# Designing an antibody against a Gfa-like protein

The target is a Gfa-like protein, possibly a single domain of it. Its binding site spans strands, helices and loops, including a proline-rich C-terminal tail.

Target sequence: MNDRIRTGGCLCGAVRYEVSGEPYIAGLCHCTKCRKLTGSAFSATANWRQDQFVMTGSVQTYDRRQFCPACGSRLFFLFEGGMEIFLGTLDDAPYGITPHLEVWTTRREPWLPQMPGVDTHEQNPPPL

Starting antibody Fv: VH: QVQLQQSGPRLVRPSQTLSLTCAISGDSVSADDLYWNWIRQSPSRGLEWLGYTSNEDEWVNDYAVSVKSRITVNPDTSRNQFTLQLNSVTPEDTALYYCARGGVYTVPEYWGQGTLVTVSS VL: QSALTQPASVSGSPGQSITISCTGTSSDIGRYNFISWYQQHPDKAPKVLLYYVSVRASGVSSRFSGSKSGNTASLTISGLQAEDQADYHCSSANTNGELVFGGGTKLTVL

Predicted structure:
Amino acid sequence: MNDRIRTGGCLCGAVRYEVSGEPYIAGLCHCTKCRKLTGSAFSATANWRQDQFVMTGSVQTYDRRQFCPACGSRLFFLFEGGMEIFLGTLDDAPYGITPHLEVWTTRREPWLPQMPGVDTHEQNPPPL
Amino acid sequence: QVQLQQSGPRLVRPSQTLSLTCAISGDSVSADDLYWNWIRQSPSRGLEWLGYTSNEDEWVNDYAVSVKSRITVNPDTSRNQFTLQLNSVTPEDTALYYCARGGVYTVPEYWGQGTLVTVSS
Amino acid sequence: QSALTQPASVSGSPGQSITISCTGTSSDIGRYNFISWYQQHPDKAPKVLLYYVSVRASGVSSRFSGSKSGNTASLTISGLQAEDQADYHCSSANTNGELVFGGGTKLTVL
Repeated sequence: MNDRIRTGGCLCGAVRYEVSGEPYIAGLCHCTKCRKLTGSAFSATANWRQDQFVMTGSVQTYDRRQFCPACGSRLFFLFEGGMEIFLGTLDDAPYGITPHLEVWTTRREPWLPQMPGVDTHEQNPPPL
Repeated sequence: QVQLQQSGPRLVRPSQTLSLTCAISGDSVSADDLYWNWIRQSPSRGLEWLGYTSNEDEWVNDYAVSVKSRITVNPDTSRNQFTLQLNSVTPEDTALYYCARGGVYTVPEYWGQGTLVTVSS
Repeated sequence: QSALTQPASVSGSPGQSITISCTGTSSDIGRYNFISWYQQHPDKAPKVLLYYVSVRASGVSSRFSGSKSGNTASLTISGLQAEDQADYHCSSANTNGELVFGGGTKLTVL
């Protein structure tokens, strides 16, 4: 019944978005690509269906990865029927989203504690 | 738009190697976190996943236990395709073979047209 | 036999709702949510309907919905239409990293 609305966007405000309802996946990834894309030791993302999502502004794409061309903010990863959104682009932290997956844990920095109570995968989760 | 086009023989003798090719257009076999699968279908066993190759953080393969000792799936980046080799086939390997592309957190959403392979003397 | 058990056939009349079950072990279907459903018309490749239990693929009608309870996943088709007559397959990524399928269900629309 309750369709919680969350808003977000890029650093400069040129791209704005809104997601309705809860994400169906939320997780952390330690892989090399996520590190290079974010400039962080890990990424934190959540997935919504494309019908839960609307935006204004224009993005550029690198290999399905969408970013703001004006300020460079990494925003989305697009896939069939859904999209992955970087949690740090949401407004009004804390977001009320708790990760339930942690992937590529073989690359987790030793100083970063393991998330308790989550599905943990040494590499990507099982494909499919 | 992503399209997968299969090729390969329709008849293979027992004990020989079954080799199939799946050519990709609209996408790259080396694209990050895509899964290039082979799946077969027979009246007796239904749909059966055989294995994949994927360019995750590194190239990885995984294969179904039932065929793991006989199967190889390889990318061919220069031709933008991937292949199936299944060694030492028997009549039980007779099936309609599909290639299919999947992705992280999703399933094979793009399928080839299918290649019916008969293993018979 | 198939790692996941589906009924061999189901039937319904236009406008009705039907549900197809898919049951397996905790290792094959219960532990994770990497569960999907495919529709297959004769002489065609399977077409994905749902993945991750209940997420509809692009272009799939909201008449298709999915759920999971314990070791059983369910596909529900509401407002049956003649074109829904097809084979339906469930699949799951199991704890060994393998994709396993059900035996398939033939849906007849009367």

All structures and binding outcomes here are computed predictions, not laboratory measurements. Numbering is sequential along each chain. Every variant is compared with the parent sequence, the best design so far, and its replacements carry forward only where stated.

## 1. Light-chain p.Tyr32Phe and p.Asn94His

Light-chain Tyr32 (CDR-L1) rests against target Asp119 and His121, while light-chain Asn94 (CDR-L3) grazes target Pro126. What do these replacements do?

Result: Predicted binding is weaker. Phe32 keeps only marginal contact, and His94 finds no steady partner. Looser packing may be responsible, though neither replacement is tested alone.

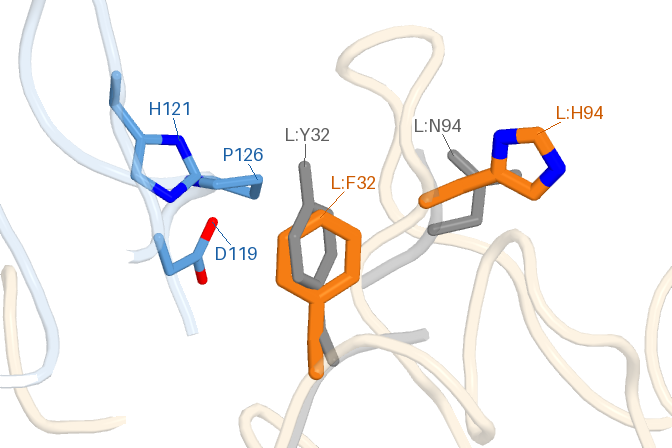
Light-chain p.Tyr32Phe and p.Asn94His, with old side chains gray and new ones orange, beside target Asp119, His121 and Pro126 in blue. Only one of the repeated predictions is pictured each time, with dashes for its possible hydrogen bonds; only those that persist from model to model count as bonds in the text.

## 2. Heavy-chain p.Asp57Tyr and p.Val104Thr

Heavy-chain Asp57 (CDR-H2) forms a salt bridge with target Arg107 and hydrogen bonds with target Thr32. Heavy-chain Val104 (CDR-H3) brushes target Asn124. How does the variant fare?

Result: It is expected to be a much weaker binder. Tyr57 merely leans on target Thr32, and Thr104 makes no lasting contact. Losing the carboxylate's polar network is the likely cost.

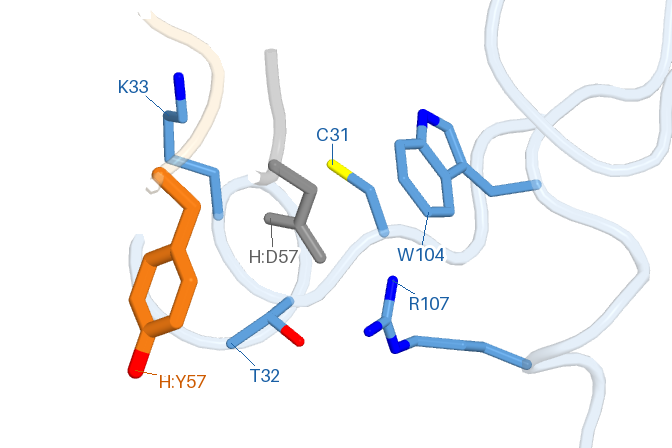
Heavy-chain p.Asp57Tyr with target Cys31, Thr32, Trp104 and Arg107.

## 3. Heavy-chain p.Val60Gln and p.Thr106Phe, light-chain p.Arg31His

Heavy-chain Val60 (CDR-H2) skims target Gln123, and heavy-chain Thr106 (CDR-H3) shares a backbone hydrogen bond with target Leu128. Light-chain Arg31 (CDR-L1) pairs with target Asp119. What follows from changing all three?

Result: The modelled interface deteriorates sharply. The antibody cannot be placed reliably on the target, so contacts cannot explain why.

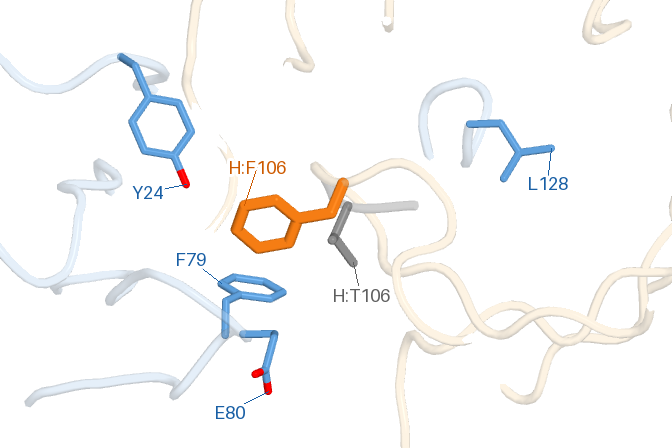
Heavy-chain p.Thr106Phe with target Tyr24, Phe79, Glu80 and Leu128.

## 4. Heavy-chain p.Leu34Glu, light-chain p.Tyr51Ser

Heavy-chain Leu34 (CDR-H1) lies against target Arg64. Light-chain Tyr51, in the framework, contacts target Phe79 and hydrogen-bonds to the target's Glu80 backbone. Which way does predicted affinity move?

Result: Predicted affinity is lower. Glu34 gains a salt bridge to target Arg64, but Ser51 loses both contacts, which probably outweighs that gain.

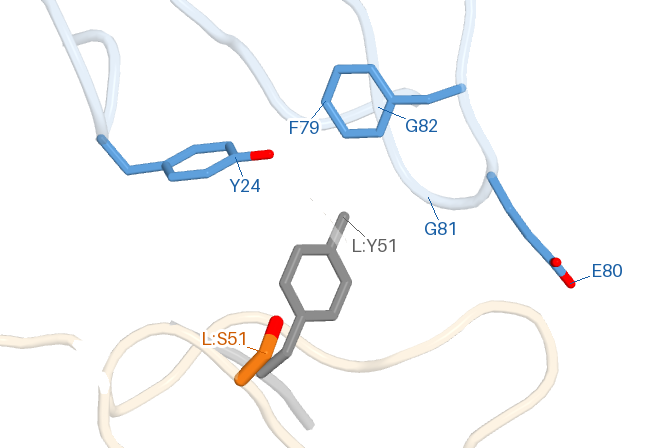
Light-chain p.Tyr51Ser with target Tyr24, Phe79 and Glu80.

## 5. Heavy-chain p.Thr106His, light-chain p.Ser58Tyr

Heavy-chain Thr106 and light-chain Ser58 (CDR-L2) hydrogen-bond to the target backbone at Leu128 and Gly81, respectively. How do rings fare here?

Result: The pair is predicted to be damaging. His106 keeps its backbone bond and meets target Phe79, while Tyr58 touches target Gln50 and Gly81. However, light-chain Tyr51 loses target Phe79 and Glu80, suggesting that the added bulk displaces it.

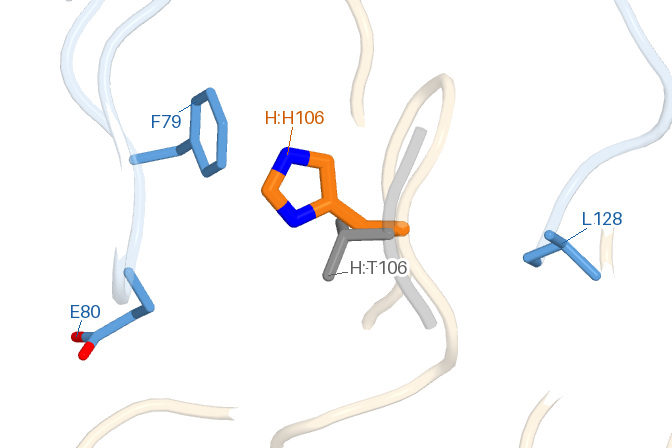
Heavy-chain p.Thr106His with target Phe79, Glu80 and Leu128.

## 6. Heavy-chain p.Leu34Ser, p.Asn37Tyr and p.Glu56Ser

Heavy-chain Leu34 contacts target Arg64, while heavy-chain Asn37 (CDR-H1) has no steady partner. Heavy-chain Glu56 (CDR-H2) sits against target Trp104 and Asn124. What is the net effect?

Result: Predicted binding is essentially unchanged. Tyr37 reaches target Pro127 and Ser56 hydrogen-bonds to target Asn124, but Ser34 nearly releases target Arg64. Gains and losses may cancel.

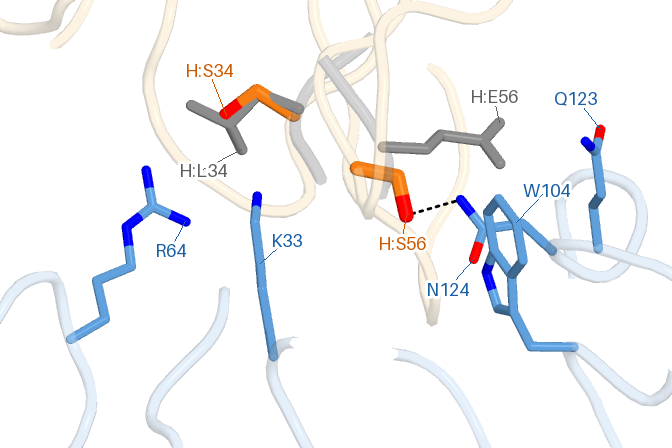
Heavy-chain p.Glu56Ser and p.Leu34Ser with target Arg64, Trp104 and Asn124.

## 7. Heavy-chain p.Asp33Ser and p.Tyr35Ala

In CDR-H1, heavy-chain Asp33 pairs with target Lys33, and heavy-chain Tyr35 rests on target Pro127. Both hydrogen-bond to target Asn124. What happens with smaller side chains?

Result: The modelled interface deteriorates. Ser33 touches target Phe77 instead, and Ala35 loses contact. The missing tyrosine ring and polar bonds plausibly account for this.

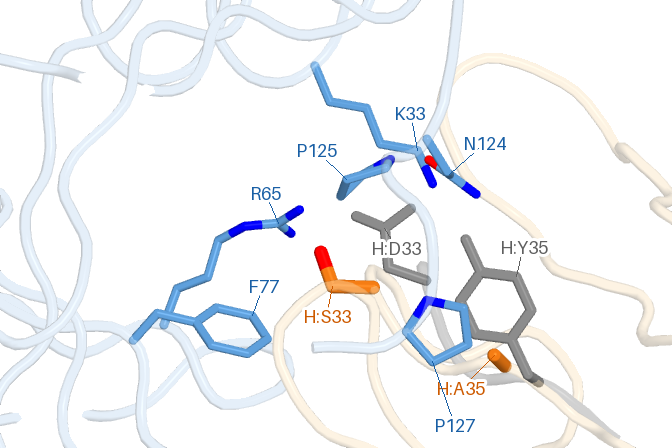
Heavy-chain p.Asp33Ser and p.Tyr35Ala with target Lys33, Phe77, Asn124 and Pro127.

## 8. Heavy-chain p.Glu56Gln, light-chain p.Ala93Gly

Heavy-chain Glu56 lies against target Trp104 and Asn124, and light-chain Ala93 (CDR-L3) against target Pro126. What does removing a charge and a methyl group do?

Result: Predicted binding is stronger, and this variant becomes the parent sequence. Gln56 adds hydrogen bonds to target Trp104 and Asn124, while Gly93 only grazes the tail. An amide can donate hydrogen bonds as well as accept them, which may help, though its contribution is not isolated.

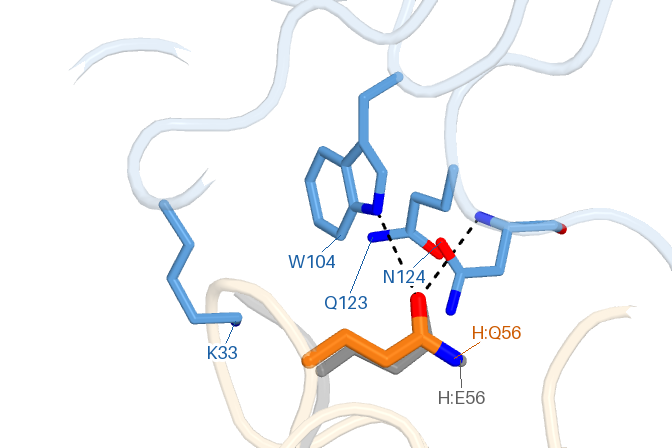
Heavy-chain p.Glu56Gln with target Lys33, Trp104 and Asn124.

## 9. Light-chain p.Tyr32Gln and p.Gly93Lys

Light-chain Tyr32 contacts target Asp119 and His121, and light-chain Gly93 skims target Pro126 and Pro127. How do flexible polar side chains compare?

Result: Predicted affinity is much lower. Lys93 reaches target Pro127, but Gln32 disengages. Light-chain Arg31 loses its salt bridge to target Asp119, and light-chain Phe34 leaves target Pro126, suggesting disruption across CDR-L1.

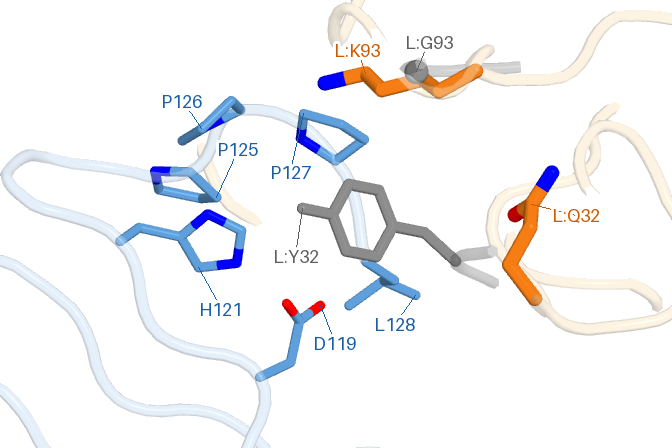
Light-chain p.Gly93Lys and p.Tyr32Gln with target Asp119, His121, Pro126 and Pro127.

## 10. Heavy-chain p.Asp32Gln and p.Thr106Trp

Heavy-chain Asp32 (CDR-H1) forms a salt bridge with target Arg65 but sits near the like-charged target Asp63. Heavy-chain Thr106 now contacts target Phe79. How does the interface respond?

Result: A weaker binder is expected. Gln32 hydrogen-bonds to target Lys33 but lacks the salt bridge, and Trp106 only brushes target Phe79 and Leu128. Either the lost charge or the poorly seated ring could be responsible.

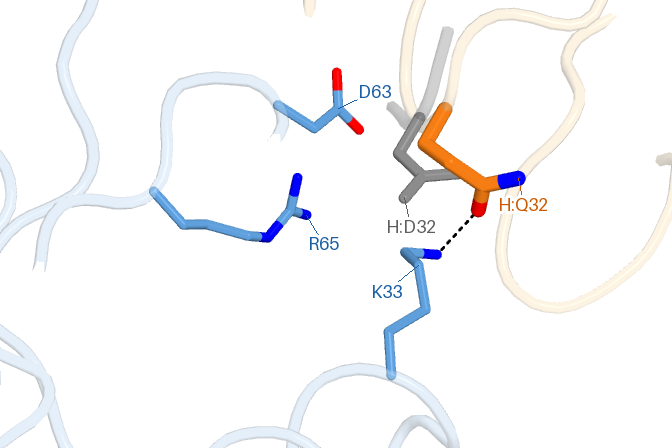
Heavy-chain p.Asp32Gln with target Lys33, Asp63 and Arg65.

## 11. Heavy-chain p.Asp33Lys and p.Val104Trp, light-chain p.Gly97Asn

Heavy-chain Asp33 hydrogen-bonds to target Asn124. Heavy-chain Val104 and light-chain Gly97 (CDR-L3) scarcely reach the target's tail. What comes of reversing a charge and adding bulk?

Result: The modelled interface improves, and all three replacements carry forward. Heavy-chain Lys33 meets target Phe77 and forms a salt bridge with target Glu84. The new tryptophan nestles among target Cys29, Phe79, Val103, Trp104, Asn124 and Pro125, while Asn97 makes only glancing contacts. Filling this largely hydrophobic pocket and pairing the charges may both contribute.

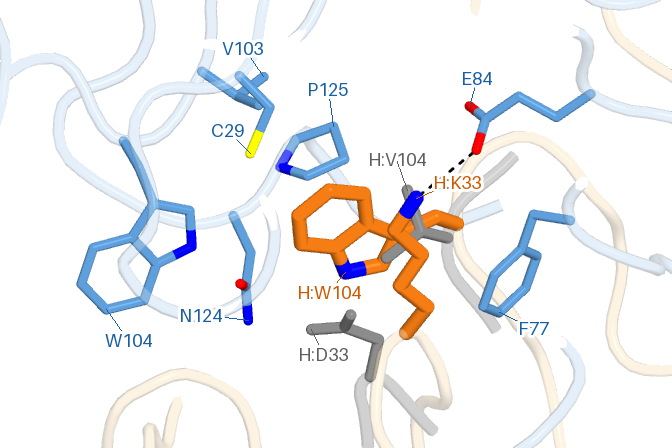
Heavy-chain p.Val104Trp and p.Asp33Lys with target Cys29, Phe77, Glu84, Val103 and Trp104.

## 12. Heavy-chain p.Asp57Asn and p.Tyr110His

Heavy-chain Asp57 still engages target Thr32 and Arg107, and heavy-chain Tyr110 (CDR-H3) hydrogen-bonds to target Glu80. What effect do these related side chains have?

Result: Predicted binding is weaker. His110 preserves its contacts, and Asn57 still bonds to target Thr32 but loses target Arg107. Together with variant 2, this suggests that the negative charge matters.

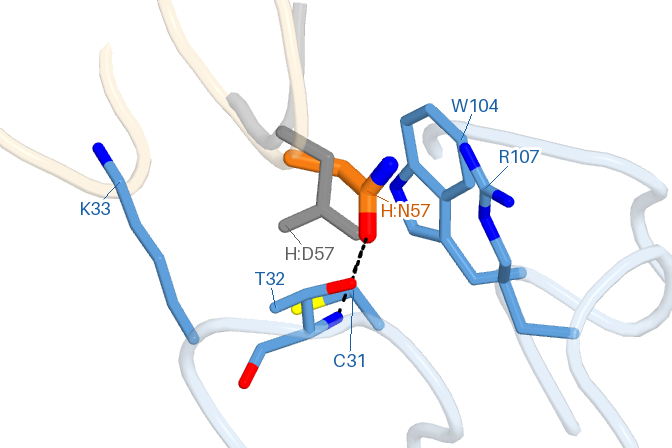
Heavy-chain p.Asp57Asn with target Thr32, Lys33 and Arg107.

## 13. Heavy-chain p.Val107Pro, light-chain p.Tyr32Leu

Heavy-chain Val107 (CDR-H3) grazes target Leu128, while light-chain Tyr32 contacts target Asp119, His121 and Pro126. How does this pair perform?

Result: It is predicted to be advantageous and joins the parent sequence. Pro107 settles against target Leu128, while Leu32 retains only target Asp119. Light-chain Ser36 and Asn97 gain hydrogen bonds to the target's Leu128 backbone and His121, respectively. Proline may stiffen the loop favorably, but the replacements' effects cannot be separated.

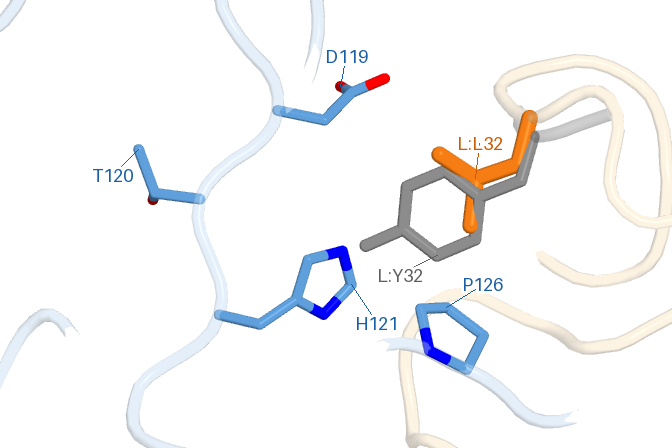
Light-chain p.Tyr32Leu with target Asp119, His121 and Pro126.

## 14. Heavy-chain p.Pro107Gly and p.Glu109Lys

In CDR-H3, heavy-chain Pro107 rests on target Leu128, and heavy-chain Glu109 skims target Glu80. What do flexibility and a positive charge bring?

Result: Predicted affinity is lower. Gly107 keeps little contact with target Leu128, and Lys109 forms no salt bridge with target Glu80. Packing is apparently lost without compensation.

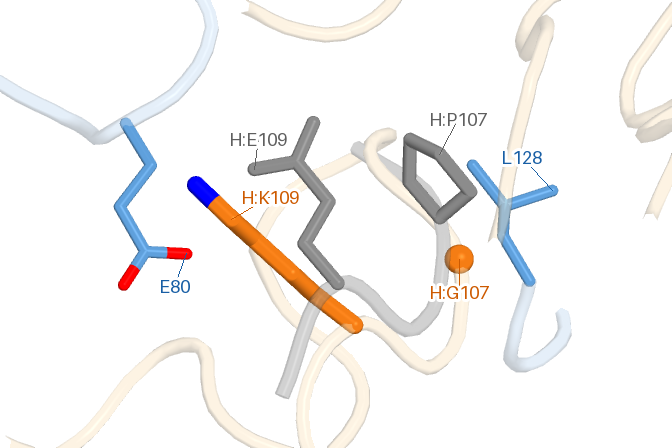
Heavy-chain p.Glu109Lys and p.Pro107Gly with target Glu80 and Leu128.

## What this target wants

The best design is variant 13, which also carries the replacements from variants 8 and 11. It is expected to be a much stronger binder than the starting antibody, and its interface is modelled with confidence.

Final sequence: VH: QVQLQQSGPRLVRPSQTLSLTCAISGDSVSADKLYWNWIRQSPSRGLEWLGYTSNQDEWVNDYAVSVKSRITVNPDTSRNQFTLQLNSVTPEDTALYYCARGGWYTPPEYWGQGTLVTVSS VL: QSALTQPASVSGSPGQSITISCTGTSSDIGRLNFISWYQQHPDKAPKVLLYYVSVRASGVSSRFSGSKSGNTASLTISGLQAEDQADYHCSSGNTNNELVFGGGTKLTVL

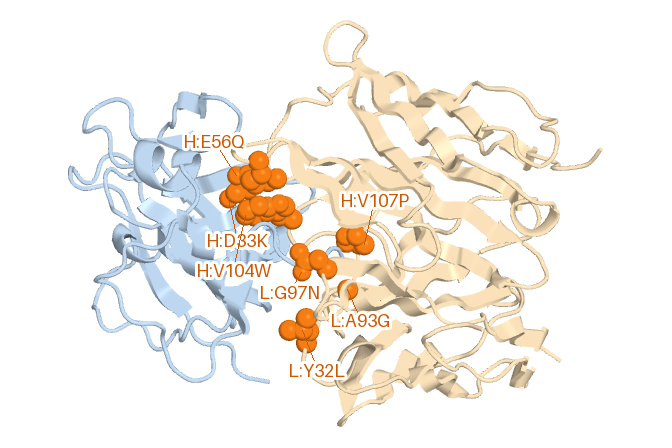
The final complex, with the target pale blue, the antibody pale orange and side chains that differ from the start as orange spheres.

The predictions favor matched charges: heavy-chain Asp57 facing target Arg107, heavy-chain Asp32 among target Lys33, Arg64 and Arg65, heavy-chain Lys33 facing target Glu84, and light-chain Arg31 facing target Asp119.

They also favor close packing around the target's tail. On the heavy chain, that means a large aromatic at 104, tyrosine at 35, proline at 107 and a neutral amide nearby at 56. On the light chain, Phe34 and Tyr51 supply aromatic contacts, and leucine can serve at 32.

The predictions argue against neutralizing heavy-chain Asp32 or Asp57, putting a ring at heavy-chain 106 or glycine at 107, and shrinking heavy-chain Tyr35 or light-chain Tyr51. Light-chain Gln32 with Lys93 is also strongly disfavored. Every variant combines replacements, so each single-position preference remains an inference.